# Editing a minibinder against a Parcubacteria endonuclease

The target was an endonuclease from the Parcubacteria group, or possibly one domain of it.

Target sequence: MSKIKVEQEPRETNLKGRMAESLVFDLLKESGNSVYKIGYETILHGGSNLSGAFEKHARVAEKMRAIPDFFVIDKTNLPHLVEVKFRWSPKGHAEDLQKLSIIRKYWEEANIIFVNCVEKPYFRFSHPPFIKPNKEIILLPLTVFKPFNISDPLIRKFETLVEKYFTPTLTAGTRQKISKKPA

Starting binder sequence: MTPEEKAERRKLIAKEIDRLLNELQGAFKQARRTLEKMEKEGDPDFPRLRNIYKNAILGYVSDIKINVALFLQ

Backbone model:
Amino acid sequence: MSKIKVEQEPRETNLKGRMAESLVFDLLKESGNSVYKIGYETILHGGSNLSGAFEKHARVAEKMRAIPDFFVIDKTNLPHLVEVKFRWSPKGHAEDLQKLSIIRKYWEEANIIFVNCVEKPYFRFSHPPFIKPNKEIILLPLTVFKPFNISDPLIRKFETLVEKYFTPTLTAGTRQKISKKPA
Amino acid sequence: MTPEEKAERRKLIAKEIDRLLNELQGAFKQARRTLEKMEKEGDPDFPRLRNIYKNAILGYVSDIKINVALFLQ
Repeated sequence: MSKIKVEQEPRETNLKGRMAESLVFDLLKESGNSVYKIGYETILHGGSNLSGAFEKHARVAEKMRAIPDFFVIDKTNLPHLVEVKFRWSPKGHAEDLQKLSIIRKYWEEANIIFVNCVEKPYFRFSHPPFIKPNKEIILLPLTVFKPFNISDPLIRKFETLVEKYFTPTLTAGTRQKISKKPA
Repeated sequence: MTPEEKAERRKLIAKEIDRLLNELQGAFKQARRTLEKMEKEGDPDFPRLRNIYKNAILGYVSDIKINVALFLQ
């Protein structure tokens, strides 16, 4: 039997994910886009446990869970679907490949904004098919996606907010290592 | 309501949710294709049709929320 996994990591990841969604919502709005919350959490009011109730309806439940977080109308009045994902790794994880395939299956035109707190740019953009032939995830600076009209000053402002809100755990670990150095 | 009646009610509501999800998917695809074409052509009805598609998409989301609430009752 392996050790019991630390419950704190999943809960902190969930919190960071919700924080990342809020930051991206504000970033897109401040860039002049109209942003509407349409995702699974909005449909369930953020609290309902649907998995048990939908046991017989697993396909419908999977489709609902895959609904992108945001419906976006850009300044040229064109529509987009946007999913936000927070990751501790700037390059993504192997588990993302499976989650990305589900989004492609049901919402093939959706784009993904990846948020990390480790390596700038903290806001990265992935477009379908999300995965290169070499199995790496497509990750571009978010400002490269011109329809969203995100300026350099604005992205820097939001990167400062990421540093402020997302990095206290790394800071605590660094101080602990320093305090253990021999004199 | 008996357990059998509740299960049958939930089956019907889940079927309606699936239908609404398909409508939402279709509405977004149609909106994207049509509005991109109208924008390129400079169609004067672009703002009106954009609003029609926006309202339809948000309406499907609202209907899904209602049916999820009914399912959970």

All structures and binding outcomes described here came from computed predictions, and none was measured.

## Helix 2 and the target's hydrophobic patches

The first variant carried L58Y, in helix 2 of the binder, where the leucine had rested against target Y36. The modelled interaction got weaker, and the starting design remained the current lead. The variant could not be placed reliably on the target, so its contacts were unknown. A tyrosine ring may have been too bulky for the space beside target Y36.

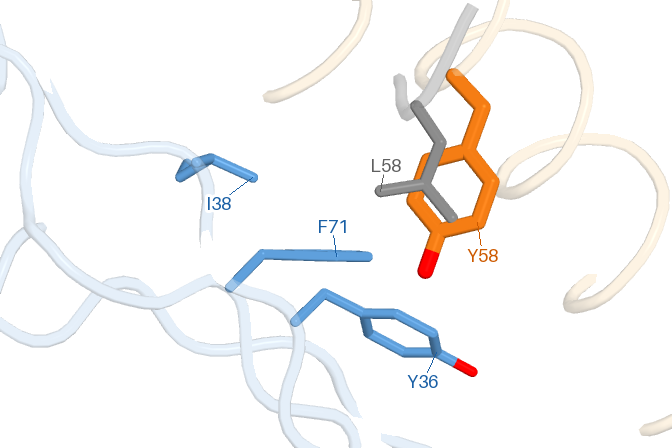
L58Y is overlaid on the earlier pose, with the old side chain in gray, the new one in orange and target Y36, I38 and F71 in blue. Here and below, any dashes link polar atoms that lie close in one sampled model; the discussion ignores those that don't recur across predictions.

In helix 1, I17L altered a residue that lay against a hydrophobic patch formed by target F54, V60 and M64. Predicted binding was about the same, and the edit was not kept. Leucine still reached target F54 and V60 but no longer M64. The two side chains have the same size and differ in branching, so leucine probably covered enough of the patch to substitute.

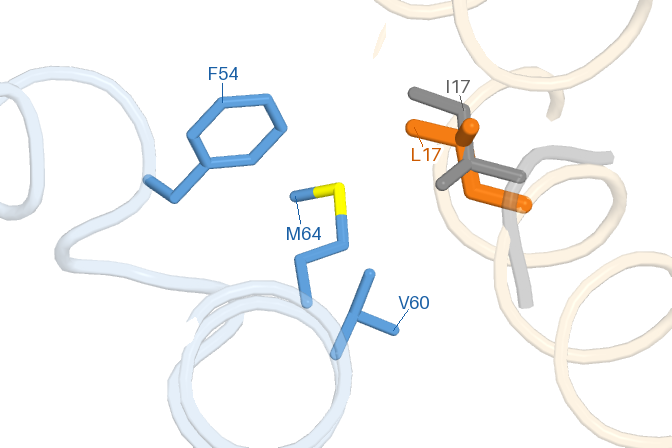
I17L is shown with target F54, V60 and M64.

The edit V61T put a hydroxyl in place of a methyl group on a helix 2 residue that touched target I38. It brought neither a clear predicted gain nor a loss, and valine stayed. Threonine maintained the contact, probably because its branched shape resembles that of valine. Elsewhere, the hydrogen bond from binder R32 to target H80 disappeared without evident cost.

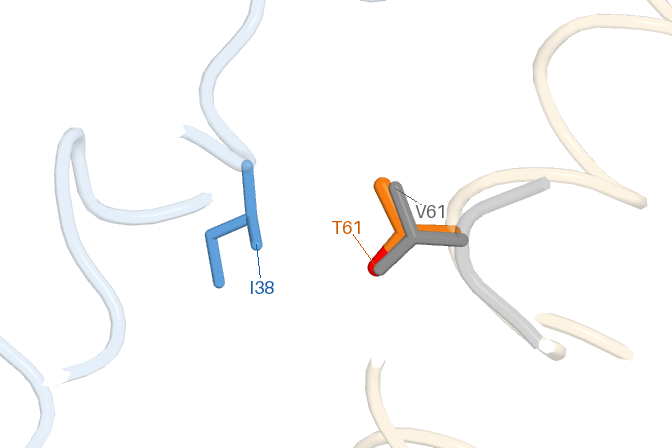
V61T is shown beside target I38.

One variant combined I17Y, L35N and F46H. Binder I17 had contacted target F54, V60 and M64, binder L35 had met target P79, and binder F46 had leaned on target N77 and L78. The modelled interaction was about as strong as before, and the current lead was unchanged. However, the binder sat differently on the target, and none of the new side chains made a consistent contact. The result therefore did not show that these residues would fit the original arrangement.

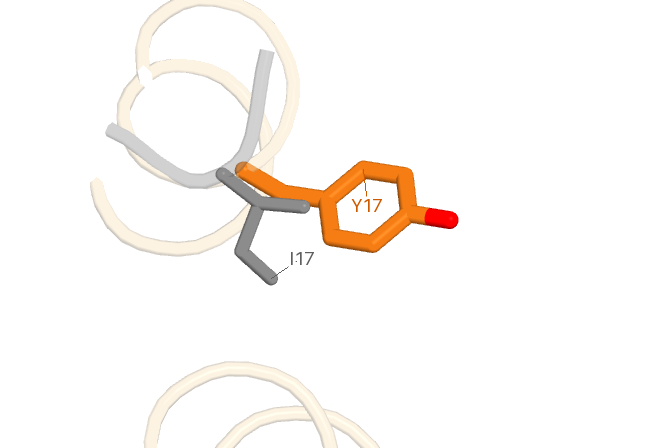
I17Y is shown with the old binder overlaid on the new pose and no target residue near enough to draw.

The edits E36D, K65P and V68A came together. Binder E36, in helix 1, had touched target L78. In helix 2, K65 and V68 had both touched target I43, with the valine also reaching target M64. This variant was a poorer predicted binder and was set aside. It had no dependable placement on the target. Proline lacks a backbone amide hydrogen and may have disturbed helix 2, but the other edits shortened interface side chains and could also have contributed.

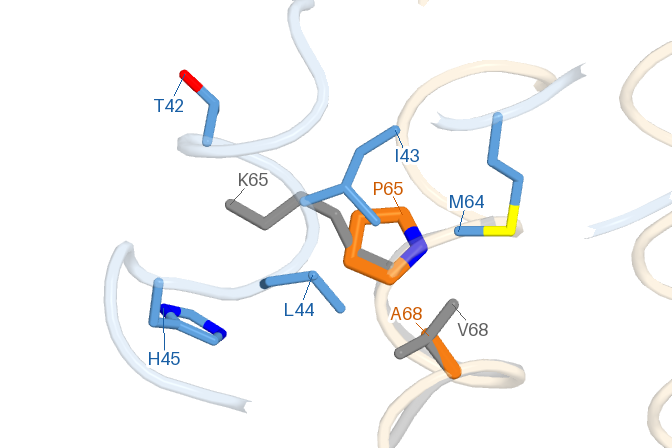
V68A and K65P are overlaid on the earlier pose near target T42, I43, L44, H45 and M64.

## Around target F71 and M64

The edit K54M removed the charge from a helix 2 side chain that ran along target Y36 and I73. The predicted interaction hardly changed, and lysine was retained. Methionine only grazed target Y36, F71 and I73. The positive charge thus seemed dispensable beside these largely nonpolar strand residues, although methionine offered no closer fit.

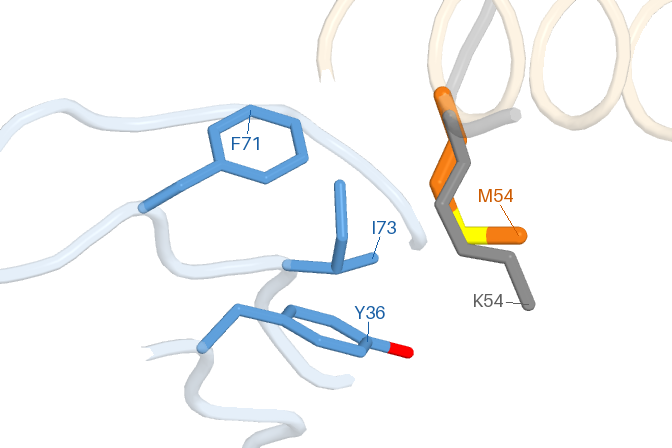
K54M is shown with target Y36, F71 and I73.

Another variant joined D18Q, R50Y and V68I. Binder D18 had touched target V60 and formed a salt bridge with target K63. Binder R50 had lain against target I73 and N77, hydrogen bonding to the latter, while binder V68 had met target I43 and M64. The result was a predicted loss, and the edits were dropped. No reliable bound arrangement emerged. Disrupted polar pairings or crowding by the new side chains were plausible causes, but they could not be separated.

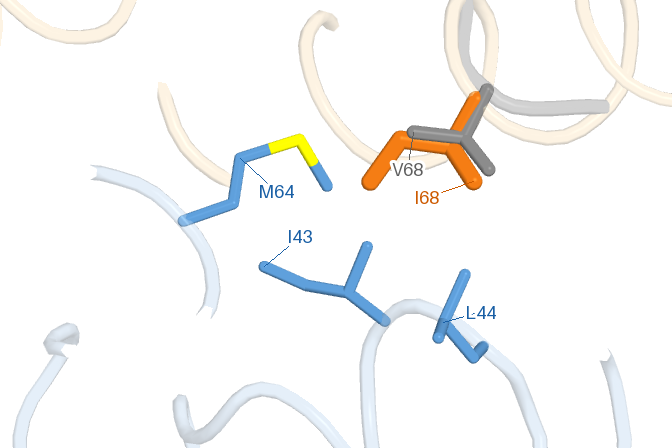
V68I is overlaid on the earlier pose with target I43, L44 and M64.

With I57R, arginine replaced a helix 2 isoleucine that sat against the ring of target F71. The modelled interaction weakened, so the current lead stood. The binder's position became uncertain, leaving no trustworthy contacts to inspect. A long, charged side chain was probably a poor match for this nonpolar spot, since burying a charge strips away the water that stabilizes it.

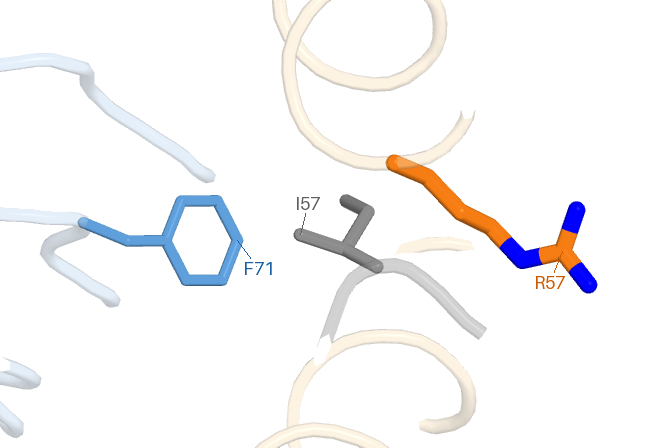
I57R is shown beside target F71.

The next variant carried K11R, L21R and F71T. Binder K11 had only brushed target H57, whereas binder L21 had nestled among target K63, M64 and I67. The binder's own F71 had covered target A53, F54 and H57. Predicted binding fell, and the variant was discarded. It could not be positioned with confidence. A buried charge at position 21 or the missing ring at position 71 could have been responsible, though neither edit was tried alone.

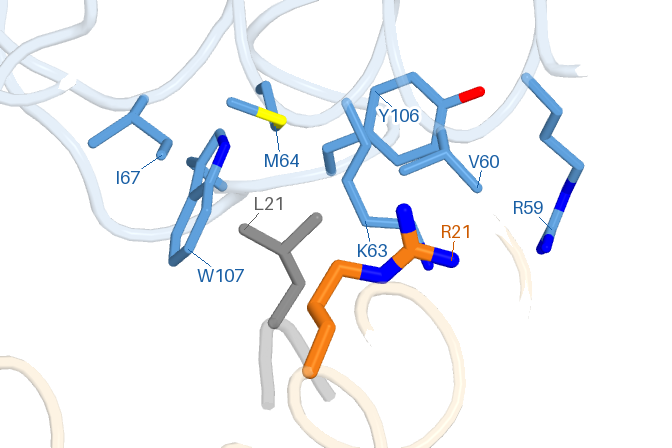
L21R is overlaid on the earlier pose among target residues including V60, K63, M64, I67 and W107.

## The target's N77–P79 segment and H45–H57 region

The edit L35Q placed an amide on helix 1, where leucine had contacted target P79. It produced a large predicted gain, and this variant became the current lead. Glutamine lay along target N77, L78 and P79. Farther away, binder D18 gained a salt bridge with target R59, and binder K65 gained contact and a backbone hydrogen bond with target H45, while binder E39 drew away from target L78. Glutamine's longer reach and polar tip may have suited this junction of loop and strand, though the distant changes suggested that a small adjustment of the whole interface also helped.

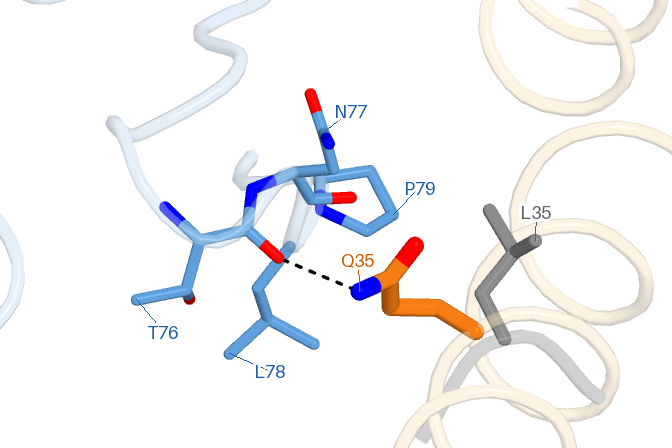
L35Q is shown with target T76, N77, L78 and P79.

On this background, A31I, E39R and F71K were made together. Binder A31 had been in marginal contact with target P79, as had binder E39 with target T76 and L78, and binder F71 had rested on target A53, F54 and H57. The modelled interaction got much weaker, and none of the edits was kept.

The new isoleucine reached target F71 and P79, while the arginine found no lasting partner. The lysine touched target F54 and hydrogen bonded to the backbone of target A53, but did not reach target H57. Binder Q35 also lost target N77, and target H45 lost its hydrogen bond with binder K65 and its contact with binder A69. Removing the ring may have loosened that end of helix 2, although the other edits could not be excluded as causes.

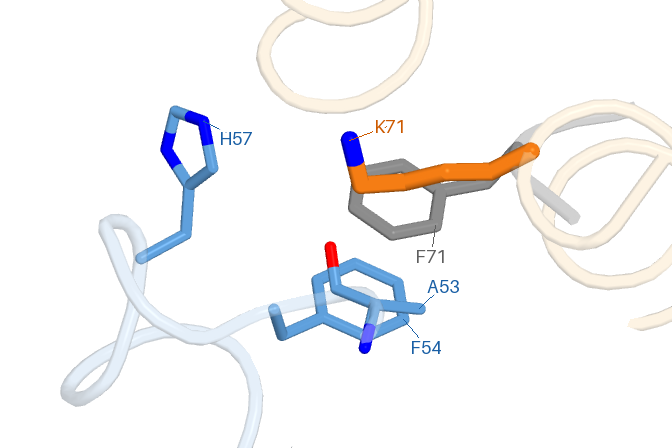
The binder edit F71K is shown with target A53, F54 and H57.

Near the end of helix 2, A69L enlarged an alanine that lay against target H45. The variant was a far poorer predicted binder and was not carried forward. The binder adopted a different pose, in which the leucine had no consistent contact with the target. There may have been too little room beside the target loop for a larger side chain.

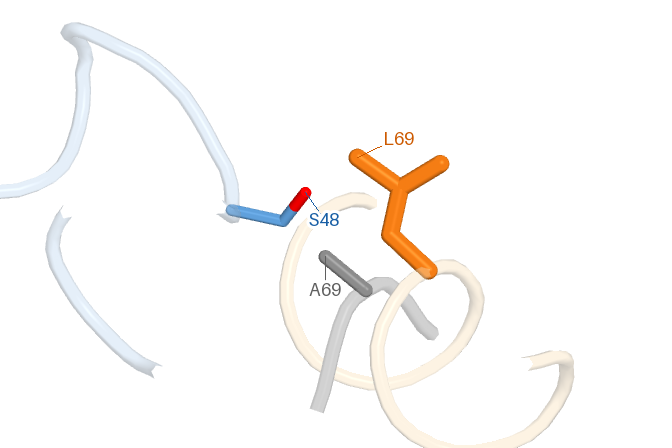
A69L is shown near target S48, with the old binder overlaid on the new pose.

## The target's strands and its Y106–E109 segment

The edit K54L returned to the binder lysine that, in the current lead, touched target Y36, F71 and I73. Predicted binding stayed about level, and the edit was not adopted. Leucine contacted the same target residues. Together with K54M, this suggested that the site accepted several kinds of nonpolar chain and that lysine served mainly through its hydrocarbon stem.

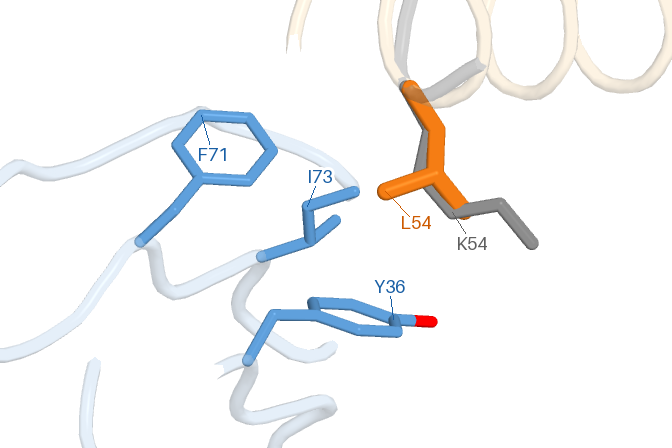
K54L is shown with target Y36, F71 and I73.

In the middle of helix 1, Q25N shortened an amide side chain by one methylene group. The glutamine had touched target W107 and hydrogen bonded to target K63 and the backbone of target Y106. The modelled interaction got stronger, making this variant the current lead.

Asparagine preserved the contacts with target Y106 and W107 but hydrogen bonded to target E108 in place of K63. Nearby, binder K29 gained contact with target E109. The shorter amide probably fitted this loop more closely. Any such benefit seemed to outweigh the changes at target H45, which lost its backbone hydrogen bond with binder K65 and its contact with binder A69.

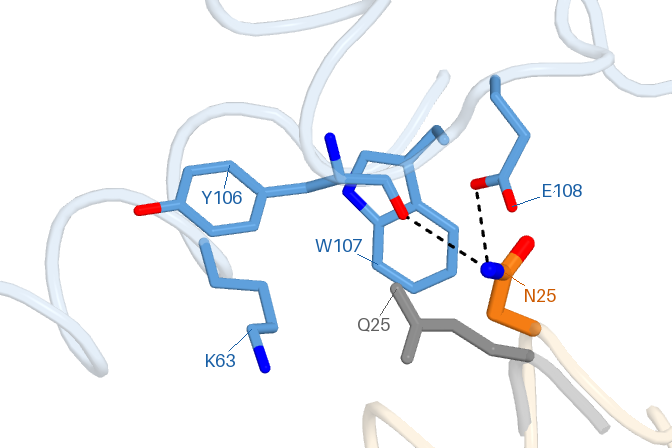
Q25N is shown with target K63, Y106, W107 and E108.

## The two ends of the interface

The edit A69D introduced a carboxylate where the binder's alanine now had no regular contact with the target. A large predicted loss followed, and alanine was retained. The pose changed, with aspartate only skimming target S48. Because a hydrophobic and a charged replacement had fared alike, added size was the simplest shared explanation, though the contacts alone did not account for the loss.

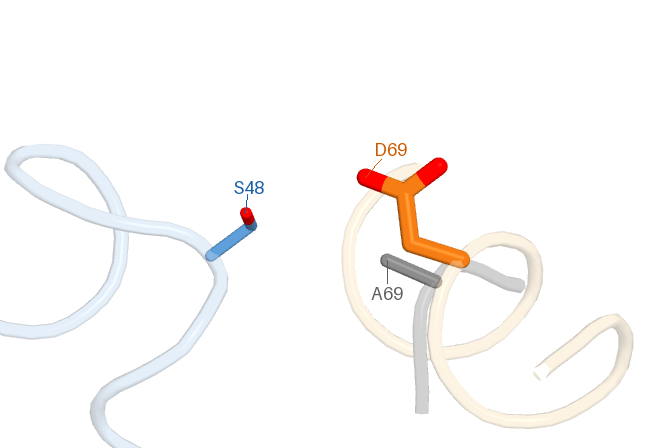
A69D is shown near target S48, with the old binder overlaid on the new pose.

The edits A27T, E39L and F46A altered binder residues with little direct part in the interface. A27 had no persistent target partner, E39 had brushed target T76, and F46 had brushed target N77. The variant was a better predicted binder and became the current lead.

Leucine now rested against target T76 and L78, while threonine made no lasting contact and alanine still only grazed target N77. Binder R50 lost a hydrogen bond to target S34, and binder Y53 lost contact with target F71 and I73. The nonpolar contact made by leucine was a plausible source of the gain, but no variant isolated it.

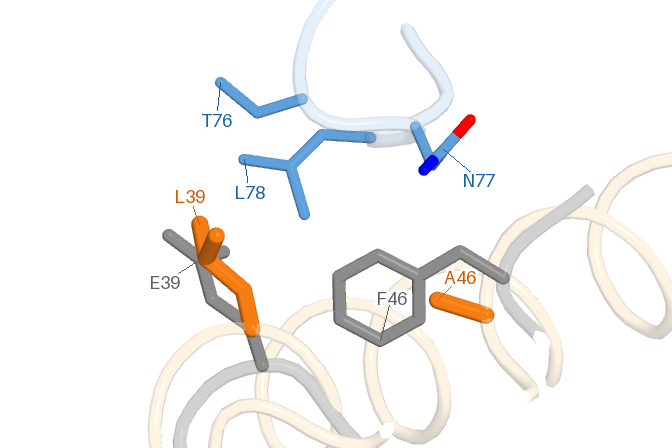
E39L and F46A are shown with target T76, N77 and L78.

The binder edit F71H substituted a smaller, more polar ring for the phenylalanine that spanned target A53, F54 and H57. The modelled interaction got weaker, and phenylalanine stayed. Histidine touched only target F54, and a new contact between binder V68 and that residue did not compensate. This patch seemed to favor a broad hydrophobic ring, in agreement with the losses of the combined variants containing F71T and F71K.

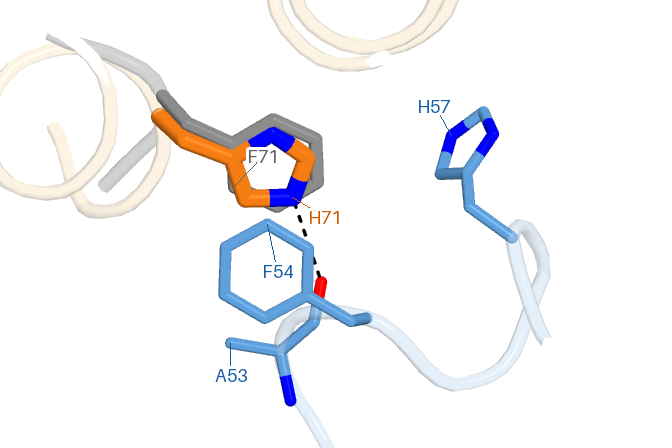
The binder edit F71H is shown with target A53, F54 and H57.

## The whole interface

The best design carried Q25N, A27T, L35Q, E39L and F46A. It was a far better predicted binder than the starting design, and its interface was modelled with confidence.

Final binder sequence: MTPEEKAERRKLIAKEIDRLLNELNGTFKQARRTQEKMLKEGDPDAPRLRNIYKNAILGYVSDIKINVALFLQ

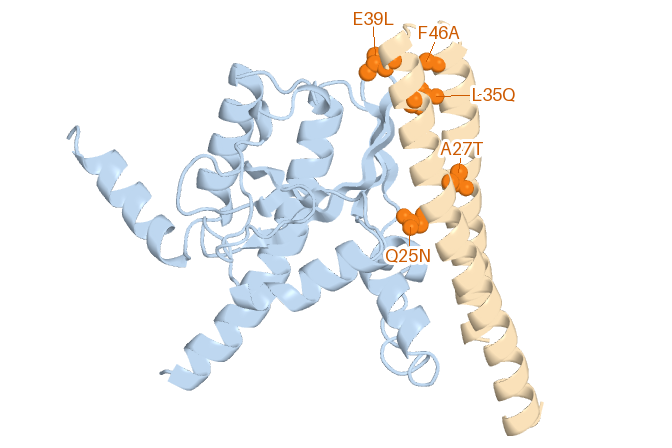
The final complex is shown with the target in pale blue, the binder in pale orange and the side chains that differ from the start as orange spheres.

The predictions favored a hydrophobic face spread over both binder helices. On helix 1, I17, L21 and L24 covered target F54, V60, M64, I67 and W107, while binder F28 met the strands around target F71 and L81. On helix 2, I57, L58, V61, I64 and V68 covered target F71, Y36, I38 and I43, and phenylalanine was preferred at binder position 71. Leucine was tolerated at binder positions 17 and 54, methionine at 54 and threonine at 61.

Around that face, the predictions favored polar side chains of suitable length, most clearly binder Q35 beside target N77–P79 and binder N25 beside target Y106–E108. Binder D18 and K29 supplied charges opposite to target K63 and E108, and binder N22, R32 and R50 added hydrogen bonds, although none of these was edited alone. Leucine at binder position 39 was favored in company with A27T and F46A.

The predictions argued against arginine at binder position 57, tyrosine at 58, polar replacements at 71 and side chains larger than alanine at 69. On the weaker evidence of combined edits, they also discouraged a charge at binder position 21 and a proline within helix 2.